Interviewer: How does a small helical protein hold on to a surface where oily side chains lie among charges and exposed backbone? That is the problem posed by this site on a putative bacterial pre-16S rRNA nuclease.

The target sequence is: MRALGIDFGLRRVGLALSDPEMIIASPLKTIEWDDYDSLVREISELIIEKEVGTVVIGKPLHLSGQISEMAEKAQQLGASLLQMNSHVKIIEMDERLSSKEAERALQTAGVKTGHNKAAVDTIAASLILQTYLD

The starting minibinder, 67 residues long, is: DERRKKLEDLVISVLRELREKGFSVKDRTTRRFYLAFVIALYALGEDEESRERAIDYLRSEFEELKQ

Structure prediction before any mutation:
Amino acid sequence: MRALGIDFGLRRVGLALSDPEMIIASPLKTIEWDDYDSLVREISELIIEKEVGTVVIGKPLHLSGQISEMAEKAQQLGASLLQMNSHVKIIEMDERLSSKEAERALQTAGVKTGHNKAAVDTIAASLILQTYLD
Amino acid sequence: DERRKKLEDLVISVLRELREKGFSVKDRTTRRFYLAFVIALYALGEDEESRERAIDYLRSEFEELKQ
């Protein structure tokens, strides 16, 4: 079974997917959303389609280490996904700088896209997932 | 497509070997190489200039990893 990485955001969710042997995480897609139940259903469909057995969700903490409102919403997403897909294992990863790291790497590479935010999100999700797979 | 698969196979081989030797993305140099790889994968769906820049960056990070 594969692992799915999630970089949760209020407007966008970045997704990454592992190979079946869980060696490497790579970008899957970025979902732009405004309806929570629709987001949960779309991710649940990917879990089935891609034969996902493990979901890794980044928990964005404040730099002080305090739990943010975003981290609480990421925990809620994990609970909703588990409820709809009772076979999956939900992993929460402490994540504070993955989006900034992804953004800096894109800038260093000199890759310009018209939608850099979507690229940052799915690349950040890849780093979150790869950290777990290591 | 064929280019994506070739790139994935190459990087999977490199990362598997590094993991057998105890390297991980916790290591800064390995992390930079990994990020260069995923940027290259993302750029395959972009314009040719973005793809070329991403591949050049990946090559540069791979050379640094080899030291």

Designer: Its second helix lies against the target's helices and a strand, with the other two helices reaching the flanks. Every structure and outcome here is computed, with nothing measured in a lab. Each candidate edits the template, meaning the best binder so far, and is compared with it.

Interviewer: What does Y34L+V38A do on the binder's second helix?

Designer: It is predicted to diminish binding. Y34 hydrogen-bonds to the backbone of target A25 and S126 and touches L127 and Q130, whereas leucine keeps only Q130. Alanine hardly reaches target P27, I123 and S126, which valine covers. Together the smaller side chains probably underfill the interface.

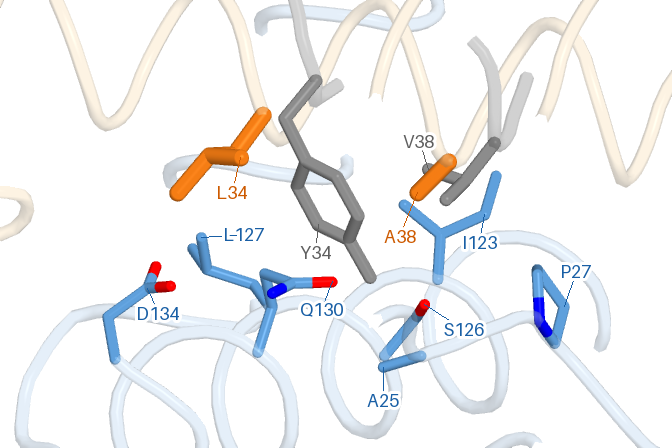
Y34L+V38A near target A25, P27, I123, S126 and Q130, with old side chains gray, new ones orange and target residues blue. These views use one predicted model apiece and draw its polar contacts as dashes; a bond that most other predictions lack is treated as absent in the text.

Interviewer: And V11A+S50Q, on the first and third helices?

Designer: Computed binding goes up, and this becomes the template. Alanine still meets target I24. Glutamine keeps serine's hydrogen bond to the backbone of target K112 and also lies against that residue. Its extra reach may help, though the two edits aren't separated.

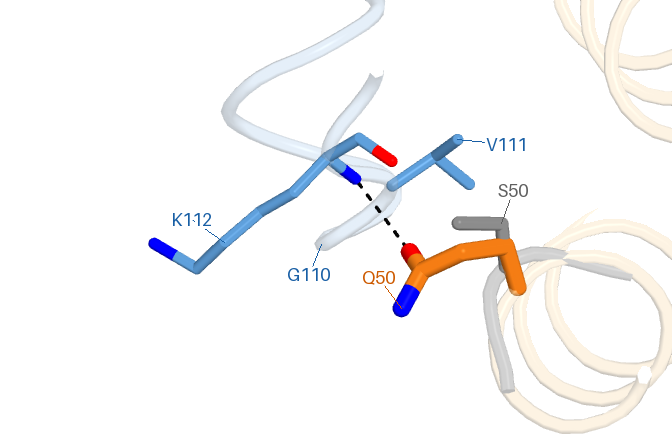
S50Q beside target G110, V111 and K112.

Interviewer: What about I39E+Y57H?

Designer: The pair is expected to reduce affinity. On the second helix, I39 nestles among target A105, L106, A109 and V111; glutamate keeps only the alanines and brings a charge into an oily patch. On the third, histidine gives up tyrosine's contact with target A109 and just grazes T108. Either could be costly.

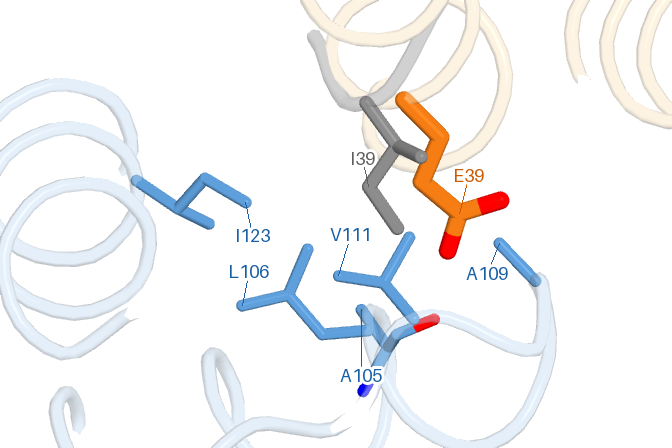
I39E among target A105, L106, A109 and V111.

Interviewer: How does R4W+A11V+R31L fare?

Designer: Computed binding goes down. Leucine at 31, on the second helix, still touches target L127 but cannot make arginine's salt bridge to E101, a plausible cause. On the first helix, neither tryptophan nor the restored valine finds a lasting partner.

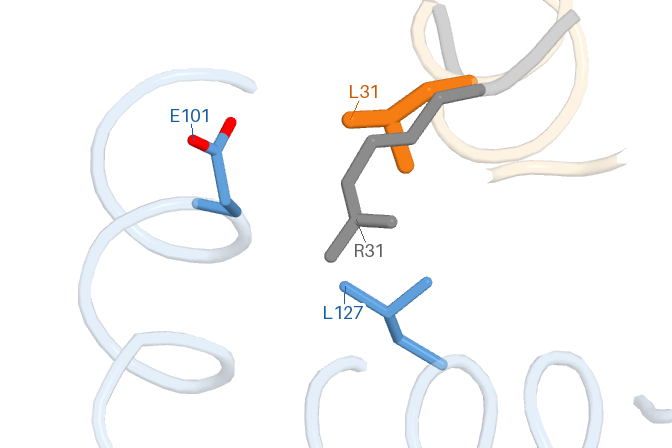
R31L with target E101 and L127.

Interviewer: Suppose the edits are L35F+E46H.

Designer: They are predicted to diminish binding. Phenylalanine keeps leucine's contacts with target E101 and A105 and adds I123 and L127, while histidine, in the loop after the second helix, loses target T113. The ring may fit awkwardly or the loop contact may matter; extra contact alone guarantees nothing.

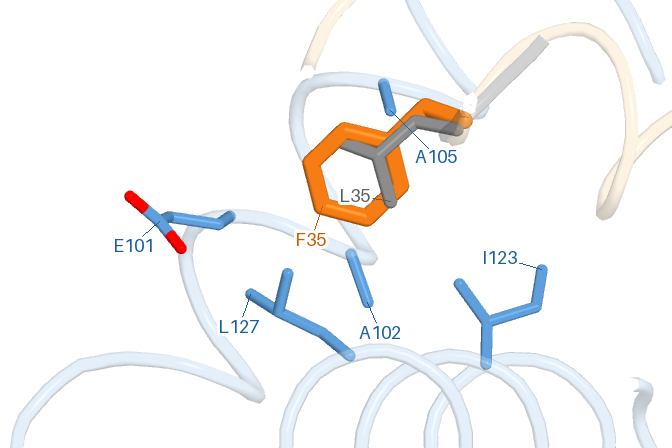
L35F near target E101, A105, I123 and L127.

Interviewer: What happens with L15F+F37Y?

Designer: This candidate is expected to enhance affinity and takes over as the template. Both positions, on the first and second helices, already touch target I24. Phenylalanine at 15 extends to target Q130, and tyrosine's hydroxyl at 37 adds a hydrogen bond to target S26. Each seems to gain a partner while keeping its hydrophobic contact.

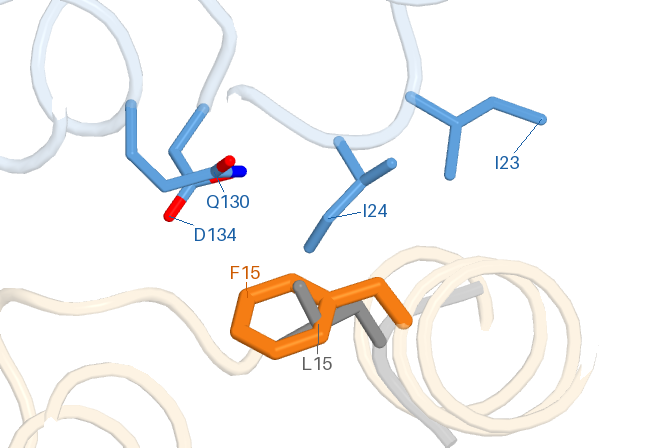
L15F beside target I23, I24, Q130 and D134.

Interviewer: And F15Q+Y34F+Q50S?

Designer: Computed binding is about the same, so the template stays. Glutamine at 15 trades target Q130 for I23 and a hydrogen bond to D134. F34 loses tyrosine's backbone hydrogen bonds but keeps its neighbors, and S50 retains only the hydrogen bond to target K112. Gains and losses may cancel.

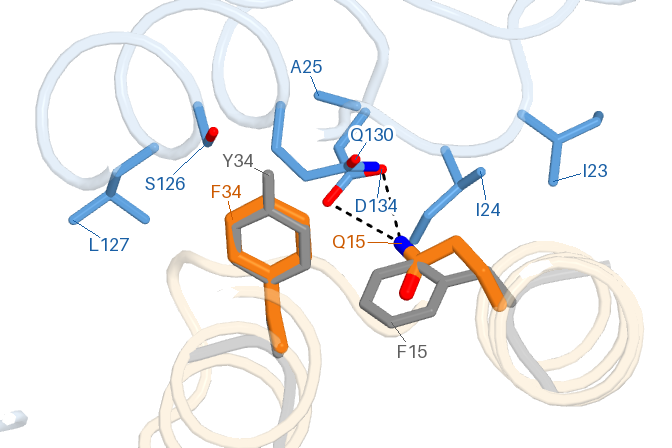
Y34F and F15Q near target I24, A25, S126, Q130 and D134.

Interviewer: What does Y34F+V38I give?

Designer: Affinity is expected to drop. The ring at 34 again keeps its neighbors without the hydrogen bonds, and isoleucine meets target P27, I123 and S126 as valine does. Binder L41 loses target P27, so the larger side chain may nudge the helix, though the missing hydroxyl could also contribute.

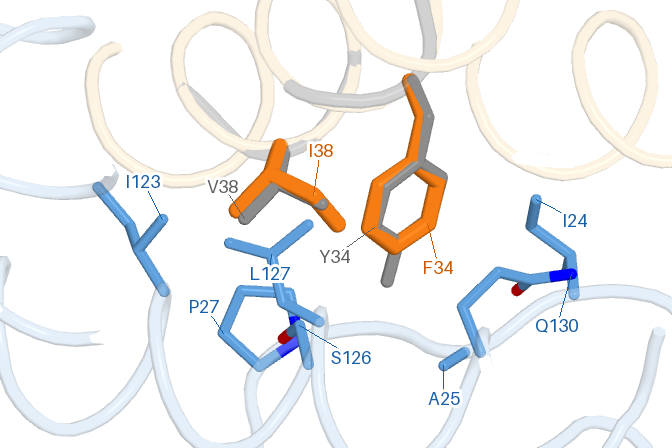
Y34F+V38I with target A25, P27, I123, S126 and L127.

Interviewer: How about R4P+V38L?

Designer: Predicted binding holds level. Proline drops arginine's hydrogen bond to the backbone of target P27, and leucine keeps valine's partners. Elsewhere, binder L41 loses target S26 and P27 while binder Y42 gains target V111 and N116. The interface seems to rearrange without net benefit.

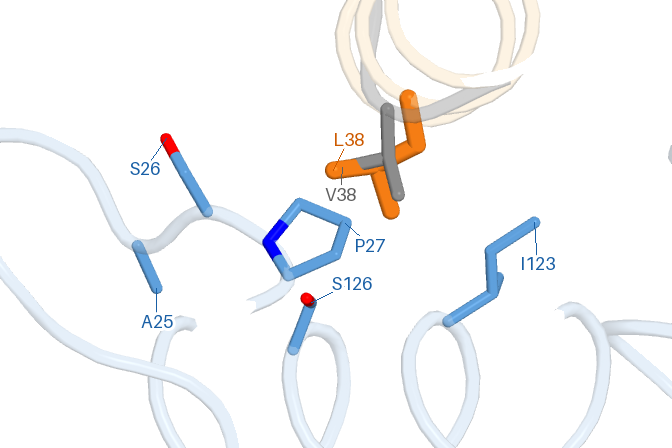
V38L beside target P27, I123 and S126.

Interviewer: And if the edits are F15L+Y37W?

Designer: Computed binding goes down. Leucine gives up target Q130. Tryptophan spreads over target I24, A25 and S26 but lacks tyrosine's hydrogen bond to S26, and binder R4, I12 and L41 each lose a contact. A broader ring may be a poor exchange for a well-placed hydroxyl, although the edit at 15 could share the blame.

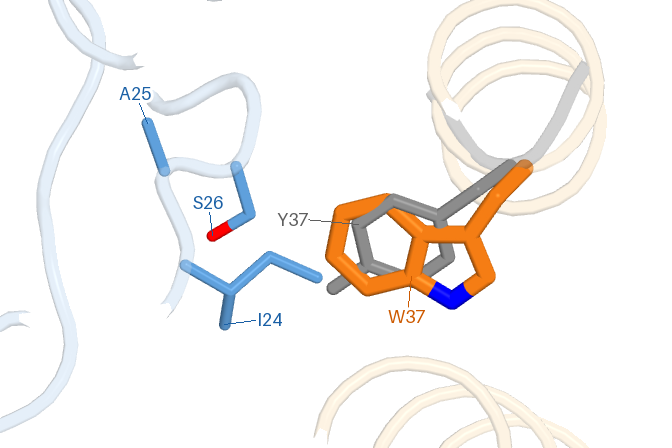
Y37W against target I24, A25 and S26.

Interviewer: What comes of L35H+E46Q?

Designer: Expected affinity hardly moves. Histidine keeps leucine's partners, target E101 and A105, and adds a hydrogen bond to E101, while glutamine loses target T113. Position 35 appears to accept a polar side chain that can engage the nearby acid.

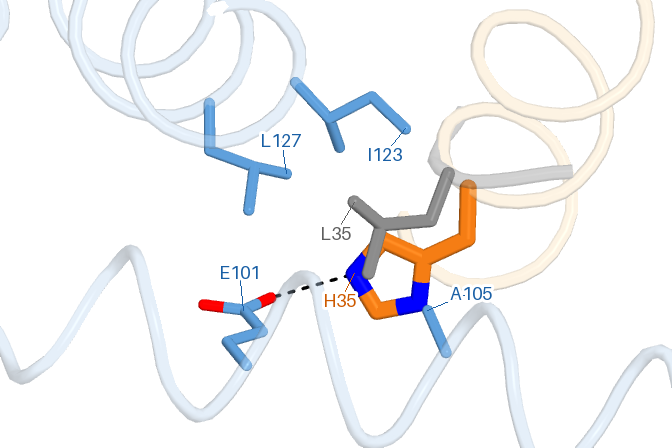
L35H near target E101 and A105.

Interviewer: What about Y34F+Y42I+R53K?

Designer: It is predicted to boost binding and becomes the template. Isoleucine at 42, on the second helix, leaves target T113 and a hydrogen bond to the H115 backbone, keeps A119, and gains the hydrophobic P27 and I123. Binder E46 picks up a hydrogen bond to the backbone of target G114. F34 keeps tyrosine's neighbors, and K53, on the third helix, preserves arginine's bond to the target G110 backbone. Better hydrophobic fit at 42 is a reasonable guess, but no candidate isolates it.

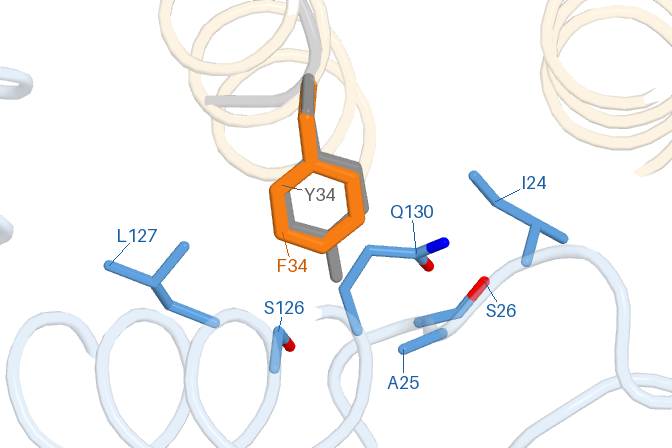
Y34F among target I24, A25, S126, L127 and Q130.

Interviewer: How does R32E+V38N compare?

Designer: Computed binding is essentially unchanged. Position 32, on the second helix, starts with no stable partner; glutamate forms a salt bridge to target R104 but sits near the like charge of E101. Asparagine stays against target P27 and I123 and hydrogen-bonds to S126, which may offset the cost of placing a polar group there.

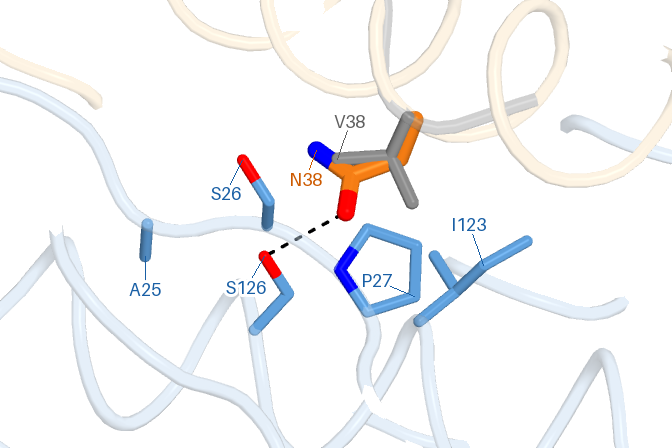
V38N with target P27, I123 and S126.

Interviewer: And R32E+S60R?

Designer: No real change in affinity is expected. E32 again lies between target R104 and E101, so attraction and repulsion may balance. Arginine at 60, on the third helix, only brushes target T108, which serine doesn't reach.

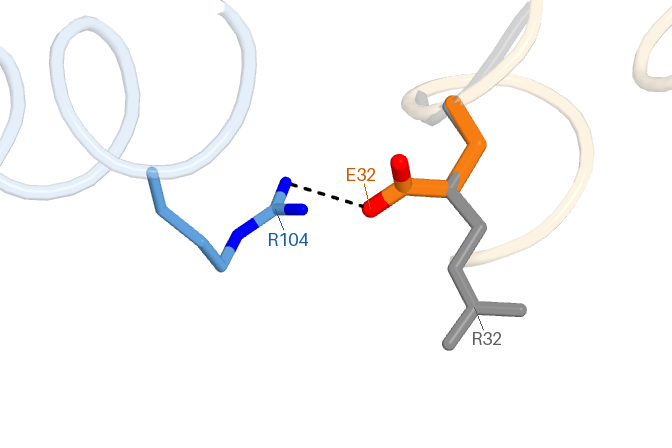
R32E beside target R104.

Interviewer: What do V25S+L35K+Y57V do together?

Designer: Predicted binding stays much as it is. Serine, in the loop after the first helix, loses target Q130 and T131 but adds a hydrogen bond to D134, keeping the one from its backbone. Lysine retains leucine's contacts and forms a salt bridge to target E101. Valine keeps target A109 but loses T108. The polar gains may compensate for the lost packing.

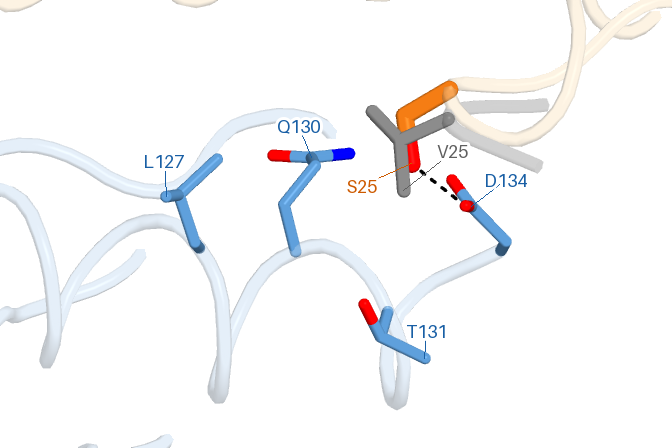
V25S near target Q130, T131 and D134.

Interviewer: What is the effect of F34G+I39M+E46Y?

Designer: Computed binding goes down sharply. Glycine has no side chain to replace the ring's contacts with target I24, A25, S126, L127 and Q130, and it tends to destabilize helices, making it the likeliest cause. Methionine also loses target V111, while tyrosine swaps target T113 and G114 for V111 and N116.

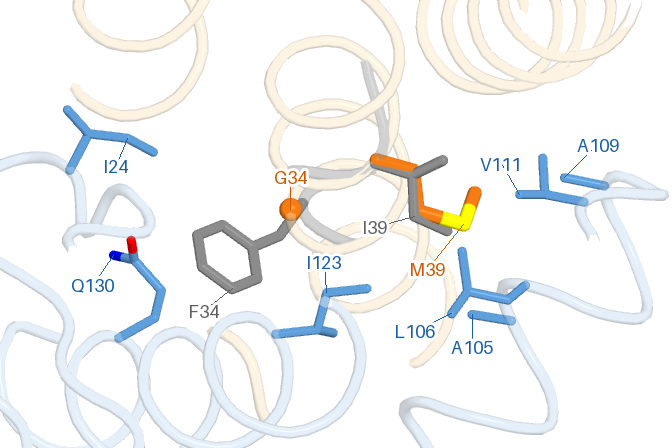
I39M and F34G with target I24, A105, L106, A109, V111 and Q130.

Interviewer: And R19Y+Y37F+E46Y?

Designer: This is expected to reduce affinity greatly. The prediction cannot place the binder reliably, so the new contacts are unknown. In the template, R19 on the first helix hydrogen-bonds to the backbone of target M22, I23 and L133, a network tyrosine is unlikely to reproduce. Y37's bond to target S26 and E46's to G114 are also at stake, so no edit can be singled out.

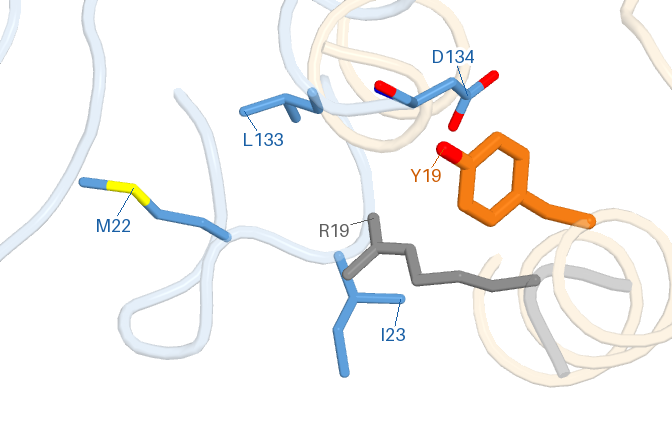
R19Y, laid onto the template's pose, near target M22, I23, L133 and D134.

Interviewer: What about E8T+V38I+K53Q?

Designer: Computed binding shows little difference. Position 8, on the first helix, only skims the target with either side chain. Isoleucine keeps valine's partners, so it isn't necessarily harmful at 38. Glutamine shifts the hydrogen bond from the backbone of target G110 to that of A109 and touches V111, apparently a fair exchange.

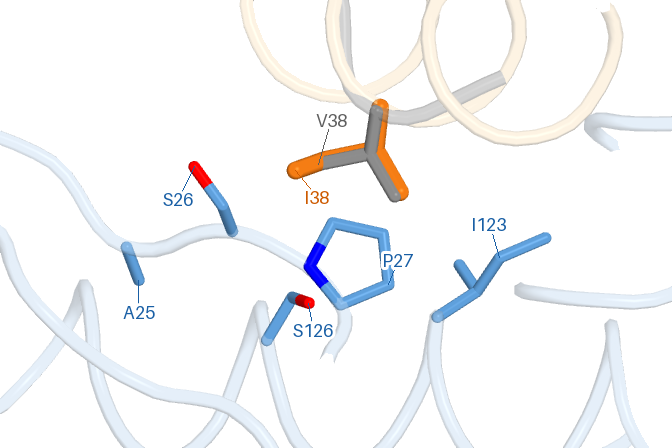
V38I beside target P27, I123 and S126.

Interviewer: Which design comes out best overall?

Designer: The one carrying V11A+L15F+Y34F+F37Y+Y42I+S50Q+R53K. It is predicted to bind far better than the start, with a confidently modelled interface.

Its sequence is: DERRKKLEDLAISVFRELREKGFSVKDRTTRRFFLAYVIALIALGEDEEQREKAIDYLRSEFEELKQ

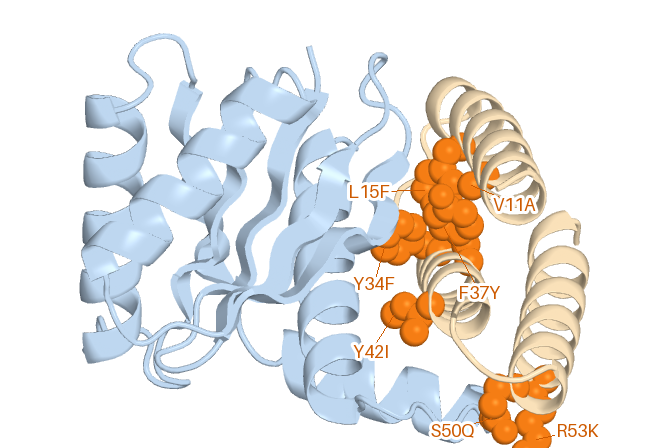
The whole final complex, with the target pale blue, the binder pale orange and side chains that differ from the start as orange spheres.

Interviewer: So what does this target want from a binder?

Designer: The predictions favor a largely hydrophobic second helix, though every inference comes from combined edits. They favor an aromatic ring at 34, with the hydroxyl optional, spanning target I24 to Q130. Isoleucine suits 39, against target A105, L106, A109 and V111, and 42, against P27, A119 and I123. A medium-sized side chain such as valine fits 38, and phenylalanine at 15 helps cover target I24.

Around that core, they favor polar groups with definite partners: R19 for the backbone of target M22, I23 and L133, R31 for E101, Y37 for S26, and E46, Q50 and K53 for the backbone from G110 to G114. Positions 25 and 35 appear to tolerate polar residues that engage the target's acids.

The changes to avoid are those found in candidates with weaker predicted binding: losing the ring at 34, alanine at 38, a charge at 39, bulkier rings at 35 or 37, tyrosine at 46, and replacing the arginine at 19 or 31.